Substitutions in a minibinder against Immunity protein 50

The target is Immunity protein 50 from Gammaproteobacteria, or possibly one domain of it: MWYEFATNRKMIDSMFPLGFELGKPELSSILIAGSDVKISLNCNKIPESYPKKWMEKEFNAIHVVIDFGHIVNLKYNGAGLGWIDDFFISGSGLDSEKSIKLITDTFEIECICKYLTIRNVEAYEDVRW

The starting design is a helical minibinder of 84 residues: MIEFIKKLEKQYKKYLKEGDPNVVDKGFAESQIDALERIRNATEIDKHEMKLVLKAGINFIKDYDDELLKEILKSAKEALKELN

Computed backbone of the complex, before any changes:
Amino acid sequence: MWYEFATNRKMIDSMFPLGFELGKPELSSILIAGSDVKISLNCNKIPESYPKKWMEKEFNAIHVVIDFGHIVNLKYNGAGLGWIDDFFISGSGLDSEKSIKLITDTFEIECICKYLTIRNVEAYEDVRW
Amino acid sequence: MIEFIKKLEKQYKKYLKEGDPNVVDKGFAESQIDALERIRNATEIDKHEMKLVLKAGINFIKDYDDELLKEILKSAKEALKELN
Repeated sequence: MWYEFATNRKMIDSMFPLGFELGKPELSSILIAGSDVKISLNCNKIPESYPKKWMEKEFNAIHVVIDFGHIVNLKYNGAGLGWIDDFFISGSGLDSEKSIKLITDTFEIECICKYLTIRNVEAYEDVRW
Repeated sequence: MIEFIKKLEKQYKKYLKEGDPNVVDKGFAESQIDALERIRNATEIDKHEMKLVLKAGINFIKDYDDELLKEILKSAKEALKELN
């Protein structure tokens, strides 16, 4: 589970009781700001449980923002955004450093952070279909 | 900061008991309580971790017209202001 060591894991467990596999998400942004790295993903997944407000509009996917907080080390090589081929998060607990590796066709990012937070999950309509 | 954390914990616990579970997911409220308790129980409060928890909380509750969530939102913003 990529979110195993997320501070707000129980939210994801409630939305996805059988587990949340990212699949091959689309990386739509990377923001390096202060001591944090935020990534935004478009995932073709629909949670089993979601806020009532989502029913007010059509959606076929979710937009997820992940915050890698208090960066200890960051390496970024390449250019571009796109579909994620590999996304690995490892660690030994909530209070330990987390190692992240994210790979697309055109770049990779590796970082070590102290805190993993799911900053946002919202309904998303991918109009390409 | 301890007092801000205790207040937020009480407010989220109140939301779990009295709030509409269809407005904000109960797993979210539980996650906030767990994180706030971990931060409060640490030897020293990590301001960076606290900022991350507060920002996620604000983002998930800011768009609802619910009196309990409005109270939490106000308290979370006050706590975040104190950290800055």

The binder's second helix lies against target residues Asn8, Lys10, Met11 and Ser14 and reaches Leu94 and Asp95. Its third helix crosses a strand surface bearing the target's Tyr115, Arg119 and Asn120, while binder loops meet the target's Lys52 and Lys53. All structures and binding changes described here are computational predictions, not observations.

The first mutant combines E49Q and N59D. Binder Glu49 rests against target Tyr115, and binder Asn59 hydrogen-bonds to the target's Asn120 and Arg119 backbone. The pair ranks better and is carried forward. Gln49 keeps the tyrosine contact, while Asp59 trades the hydrogen bonds for a salt bridge with Arg119. That charge pair is a plausible source of the gain, though this mutant does not separate the substitutions.

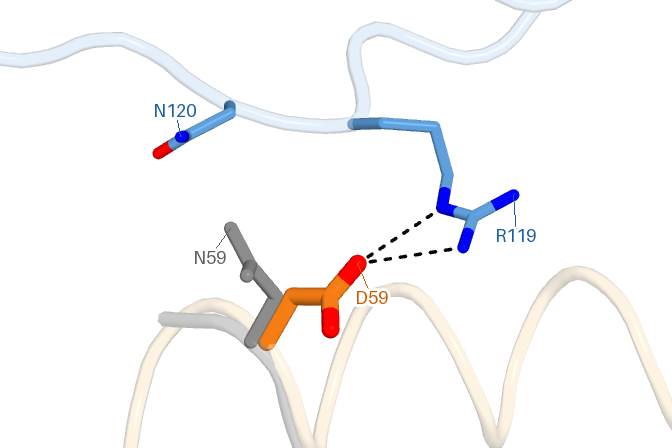
N59D beside target Arg119 and Asn120, with the old side chain gray, the new one orange and target residues blue. In every panel, a dashed line is a polar contact in that particular model; a bond that most other predictions lack is treated as absent in the text.

Next come R38L and Q49F. Binder Arg38 lies against target Leu94 and pairs with Asp95, while binder Gln49 touches target Tyr115. This mutant is predicted to bind worse. Leu38 only grazes Asp95, Phe49 contacts target Thr7 and Tyr115, and binder Asn22 loses its packing against target Lys52. The missing salt bridge may be responsible, but the phenylalanine could contribute.

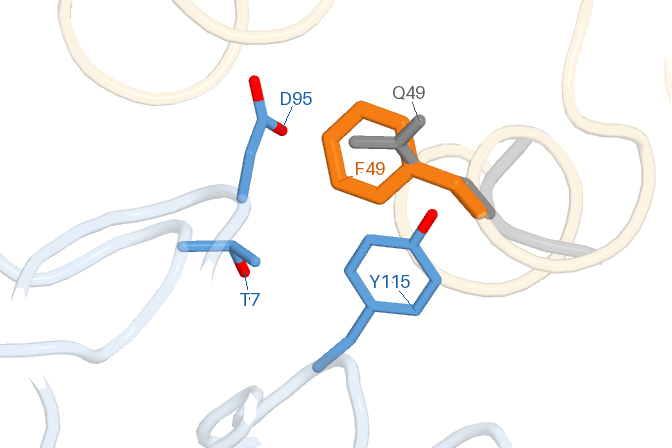
Q49F with target Thr7, Asp95 and Tyr115.

F28W enlarges the binder ring lying on target Met11, and the accompanying Q49L removes the amide beside target Tyr115. The ranking is about the same, so neither is kept. Both new side chains retain those partners, which suggests they are tolerated, unless opposing effects cancel.

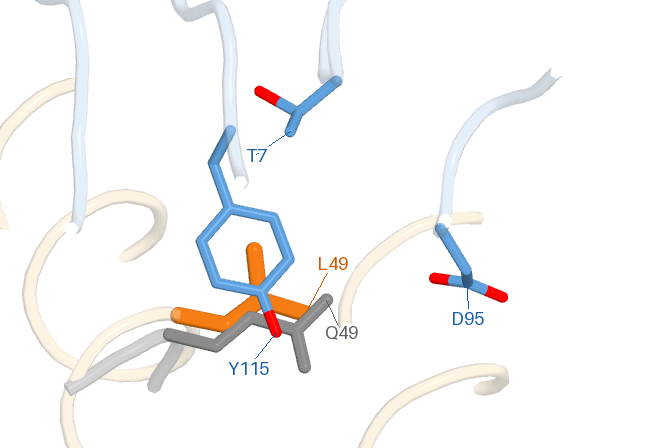
Q49L near target Thr7, Asp95 and Tyr115.

G27S and A35G alter the second helix, where binder Gly27 brushes target Lys10, Met11 and Ser14, and binder Ala35 just reaches target Thr7. The modelled interaction gets weaker. Ser27 hydrogen-bonds to Ser14, but Gly35 has no stable partner and binder Phe28 loses its contact with Met11. Crowding at position 27 or a helix loosened by the new glycine could explain this.

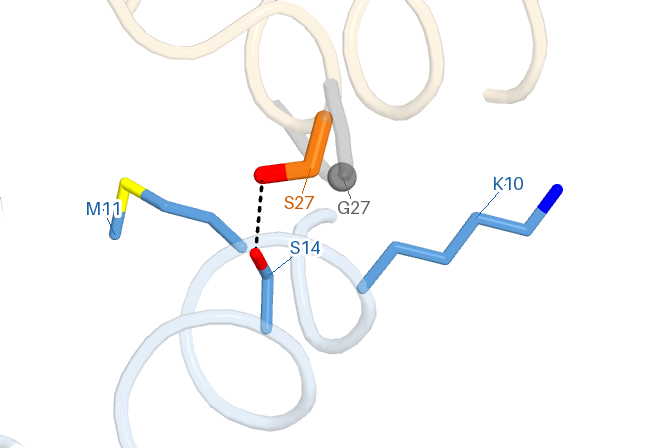
G27S with target Lys10, Met11 and Ser14.

Q49W puts tryptophan in place of the glutamine against target Tyr115. It ranks far worse, and the binder can no longer be placed reliably. The indole may simply be too large for this spot.

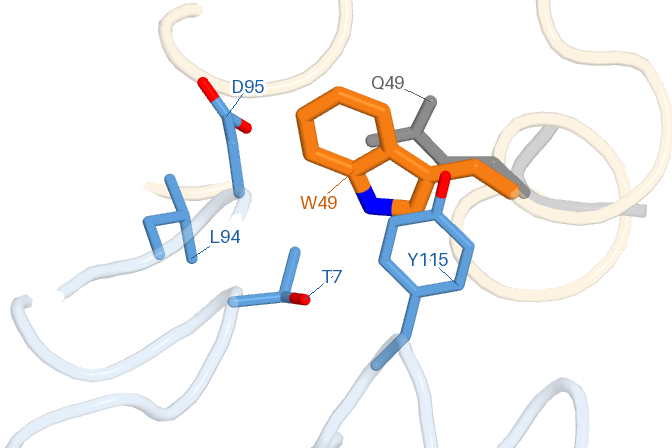
Q49W among target Thr7, Leu94, Asp95 and Tyr115.

F60E replaces the third-helix ring that contacts target Met11, Arg119 and Asn120. The substitution is expected to hurt, and the docking becomes uncertain. Even with an arginine nearby, a carboxylate is probably a poor replacement for nonpolar packing against methionine.

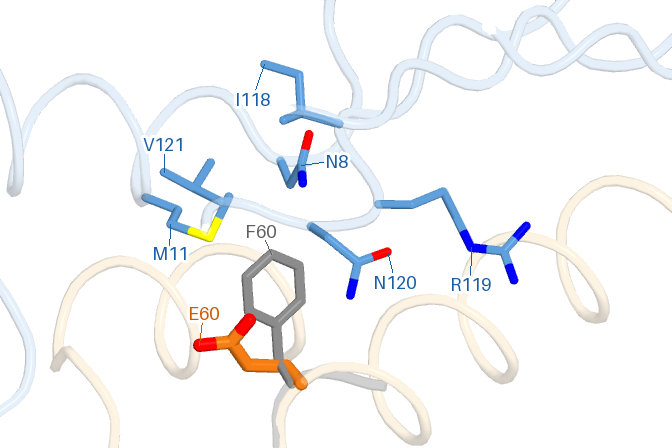
F60E with target residues including Met11, Arg119 and Asn120.

G27N comes together with D46L. Binder Gly27 sits lightly against target Lys10, Met11 and Ser14, while binder Asp46, in a loop, touches and hydrogen-bonds to target Tyr115. By the score this mutant is far inferior, with no dependable bound arrangement. Leucine cannot make the side-chain hydrogen bond and asparagine needs more room than glycine, so either could be at fault.

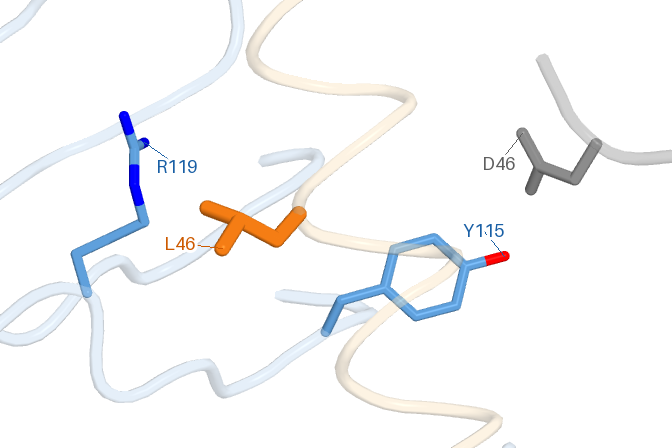
D46L laid onto the earlier design's pose, with target Tyr115 and Arg119.

F60S swaps the ring against target Met11, Arg119 and Asn120 for a small hydroxyl side chain. Predicted binding is far worse, and no convincing complex emerges. Since neutral serine also does poorly, losing the ring probably matters regardless of charge.

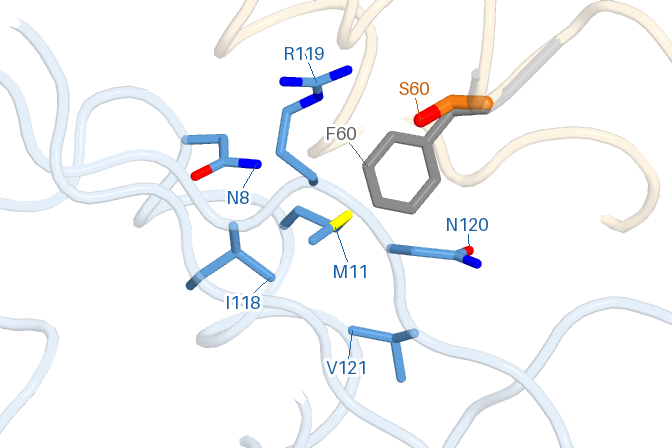
F60S overlaid on the earlier design's pose, near target Met11, Arg119 and Asn120.

In R38V, valine replaces the arginine that lies along target Leu94 and bridges to Asp95. The modelled interaction gets much weaker, leaving the binder's position unresolved. Valine has neither the reach nor the charge for that bridge, and its low helix propensity may add to the cost.

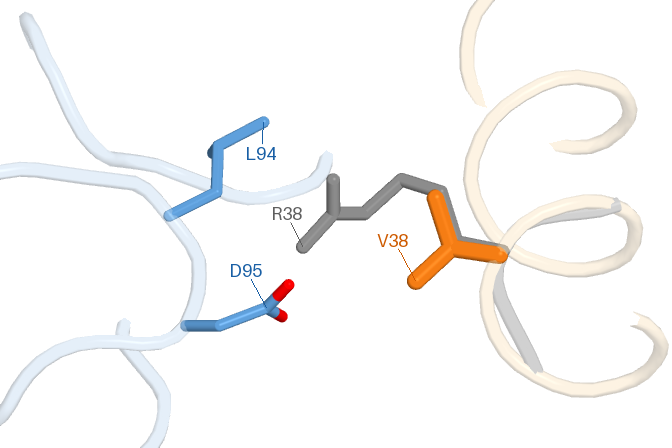
R38V placed on the earlier design's pose, with target Leu94 and Asp95.

Q49M exchanges the glutamine on target Tyr115 for a flexible, nonpolar side chain. It ranks worse and gives no trustworthy geometry. Methionine is close to glutamine in size, and leucine seemed tolerated alongside F28W, so neither bulk nor hydrophobicity readily explains this.

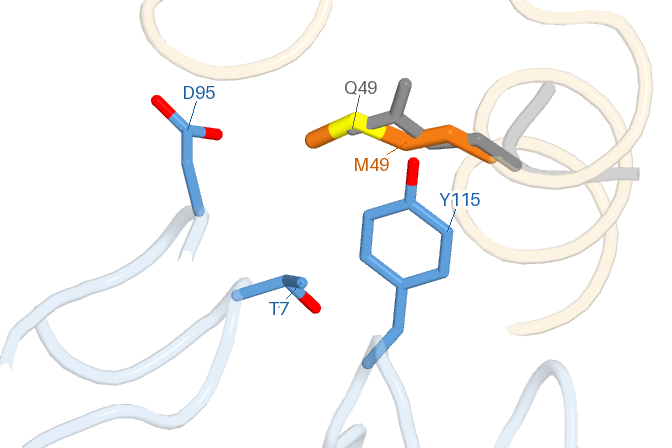
Q49M beside target Thr7, Asp95 and Tyr115.

D34W and D46K replace two binder aspartates, the first paired with target Lys10 and the second hydrogen-bonded to target Tyr115. Together they are expected to hurt greatly, and the model finds no settled placement. Removing two acids and adding a lysine plausibly suits this basic site poorly, although the blame cannot be divided.

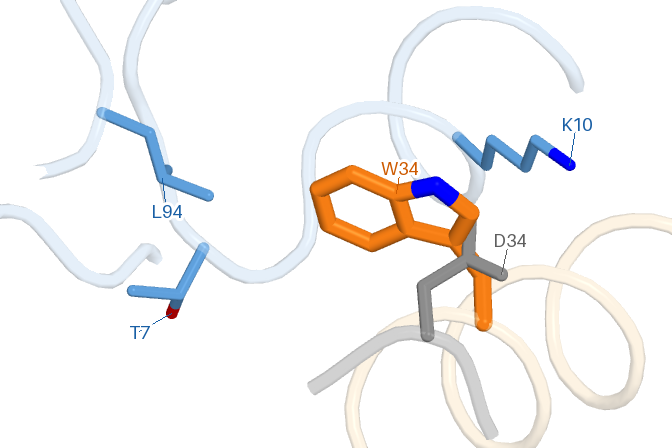
D34W with target Thr7, Lys10 and Leu94.

G27E adds an acidic side chain where the binder's glycine skims target Lys10, Met11 and Ser14. The mutant is inferior by the score. Glu27 touches and hydrogen-bonds to Ser14, but binder Asp25 loses its own bond to that serine, and binder Phe28 comes off Met11. The mutant containing G27S lost the same ring contact, suggesting that glycine lets this helix sit close.

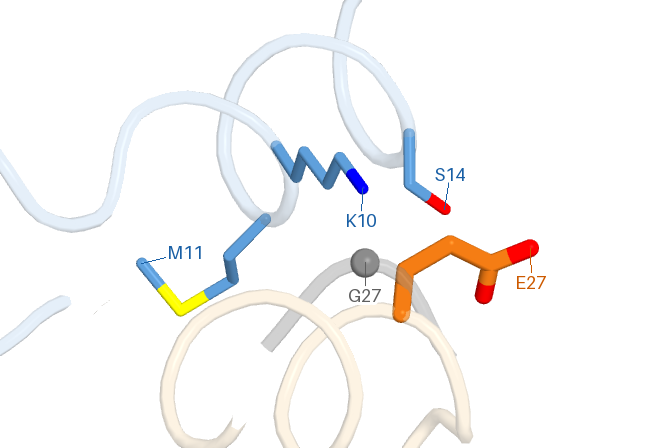
G27E beside target Lys10, Met11 and Ser14.

F28Y and F60D change both binder rings on target Met11, the second of which also meets target Arg119 and Asn120. The result ranks far worse, with no reliable structure to inspect. The other substitutions at position 60 make the aspartate the likelier cause, and the tyrosine's own effect is unknown.

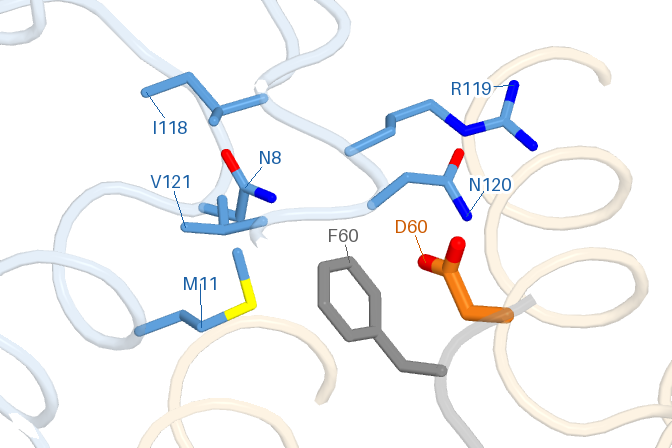
F60D among target residues including Met11, Arg119 and Asn120.

S31Q is paired with L52Y. Binder Ser31 touches target Asn8 and hydrogen-bonds to the backbone of Lys10 and Met11, while binder Leu52 covers target Gly69 and Tyr115. This mutant is predicted to bind far worse, and its orientation is uncertain. Both original residues lie close to the target's main chain, where larger replacements may not fit.

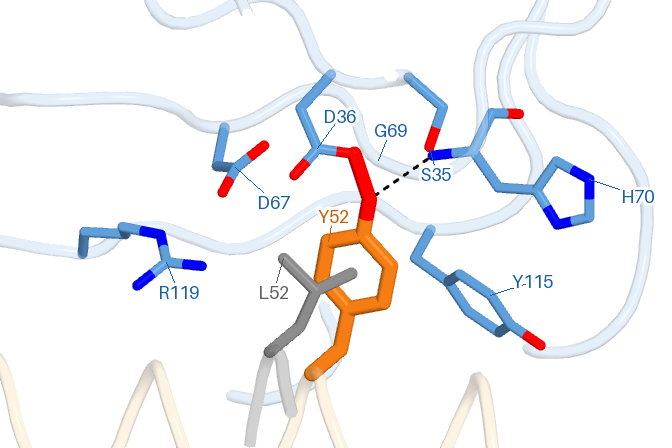
L52Y with target residues including Gly69, His70 and Tyr115.

S31W and Q49V replace that same backbone-bonded serine and the glutamine on target Tyr115. The modelled interaction is much weaker, without a well-defined complex. Tryptophan is unlikely to fit the serine's niche, but a branched valine in the third helix may also cost something.

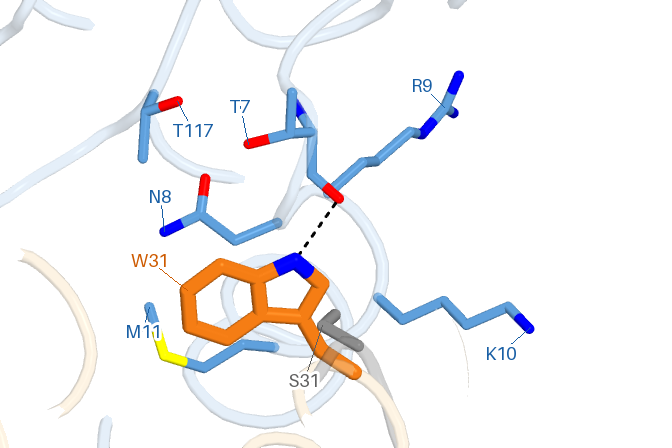
S31W near target residues including Asn8, Lys10 and Met11.

D25E lengthens by one methylene the binder aspartate that hydrogen-bonds to target Ser14. It ranks far better and joins E49Q and N59D in the best design so far. Glu25 switches partners, lying against target Lys52 and hydrogen-bonding to its backbone. Further hydrogen bonds involving backbone atoms link binder Asp20 to target Lys52, binder Asn22 to target Tyr50, and binder Val23 to target Ser14, although binder Phe60 leaves target Arg119 and Asn120. The extra reach seems to seat the whole loop and the start of the second helix more closely.

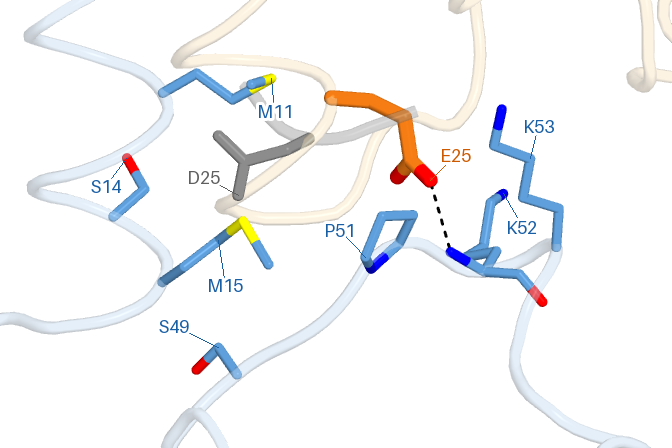
D25E with target residues including Ser14, Pro51 and Lys52.

D46M removes a binder carboxylate that now pairs with target Lys114 as well as hydrogen-bonding to Tyr115. It is expected to hurt badly, and no credible docking remains. Methionine can pack but cannot reproduce those polar interactions, which probably anchor this loop.

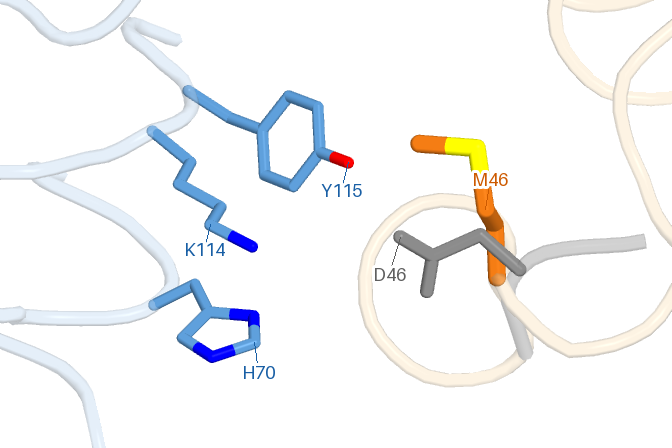
D46M beside target His70, Lys114 and Tyr115.

D20Q neutralizes the binder residue holding target Lys52 through a salt bridge and a backbone hydrogen bond. Predicted binding is essentially unchanged, and the substitution is not kept. Gln20 retains the backbone bond without the bridge, and binder Phe60 loses packing against target Lys53. This particular charge pair apparently adds little.

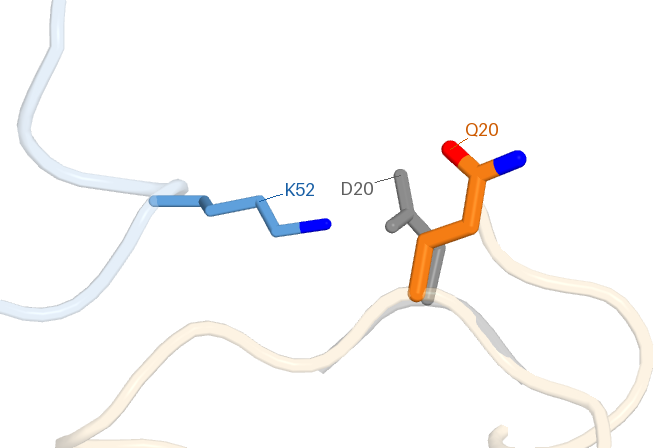
D20Q with target Lys52.

Q49E restores the original glutamate in place of the glutamine against target Tyr115. The mutant is superior by the score and is kept. Glu49 still lies on the tyrosine, and the changes appear elsewhere: binder Val23 packs against target Ser14, binder Phe28 reaches target Asn8, and binder Ser31 bonds to the backbone of target Arg9, while binder Asp46 loses its bridge to target Lys114. The local contact does not explain the gain, though extra negative charge may suit the basic site. The result also suggests that N59D drove the first improvement, assuming position 49 behaves alike in both backgrounds.

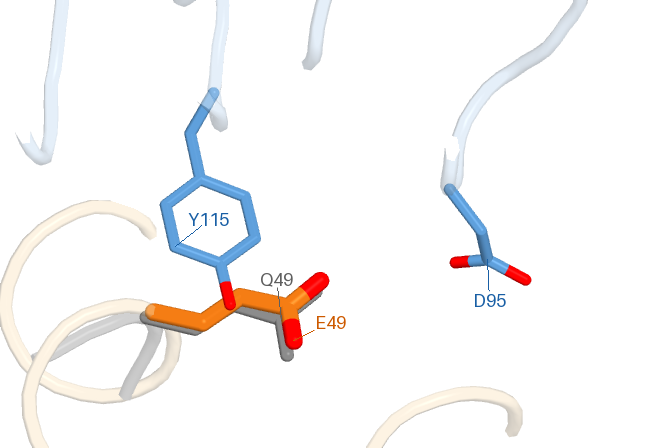
Q49E beside target Asp95 and Tyr115.

The best design overall differs from the start only by D25E and N59D, ranks far better, and has a confidently predicted interface: MIEFIKKLEKQYKKYLKEGDPNVVEKGFAESQIDALERIRNATEIDKHEMKLVLKAGIDFIKDYDDELLKEILKSAKEALKELN

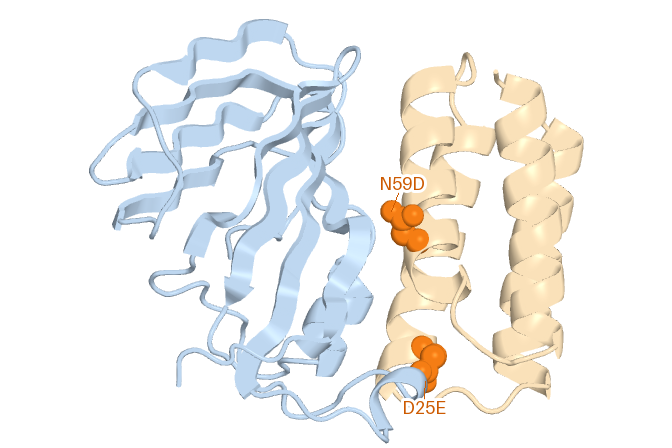
The final complex, with the target pale blue, the binder pale orange and the D25E and N59D side chains as orange spheres.

The predictions favor a binder that brings well-placed acids to this target: glutamate at binder position 25 to reach the backbone of target Lys52, aspartate at 46 and glutamate at 49 against target Tyr115, and probably aspartates at 59 and 34 for target Arg119 and Lys10. They also favor arginine at binder position 38 opposite target Asp95, phenylalanine at 60 on target Met11, and glycine at 27. Evidence from paired substitutions is less direct, but is consistent with keeping an aromatic ring at 28, serine at 31 and leucine at 52.

What the predictions disfavor in the binder is a small or acidic residue at 60, loss of the charged groups at 38 and 46, tryptophan or methionine at 49, and added bulk at 27 and probably 31, where the second helix runs close to the target.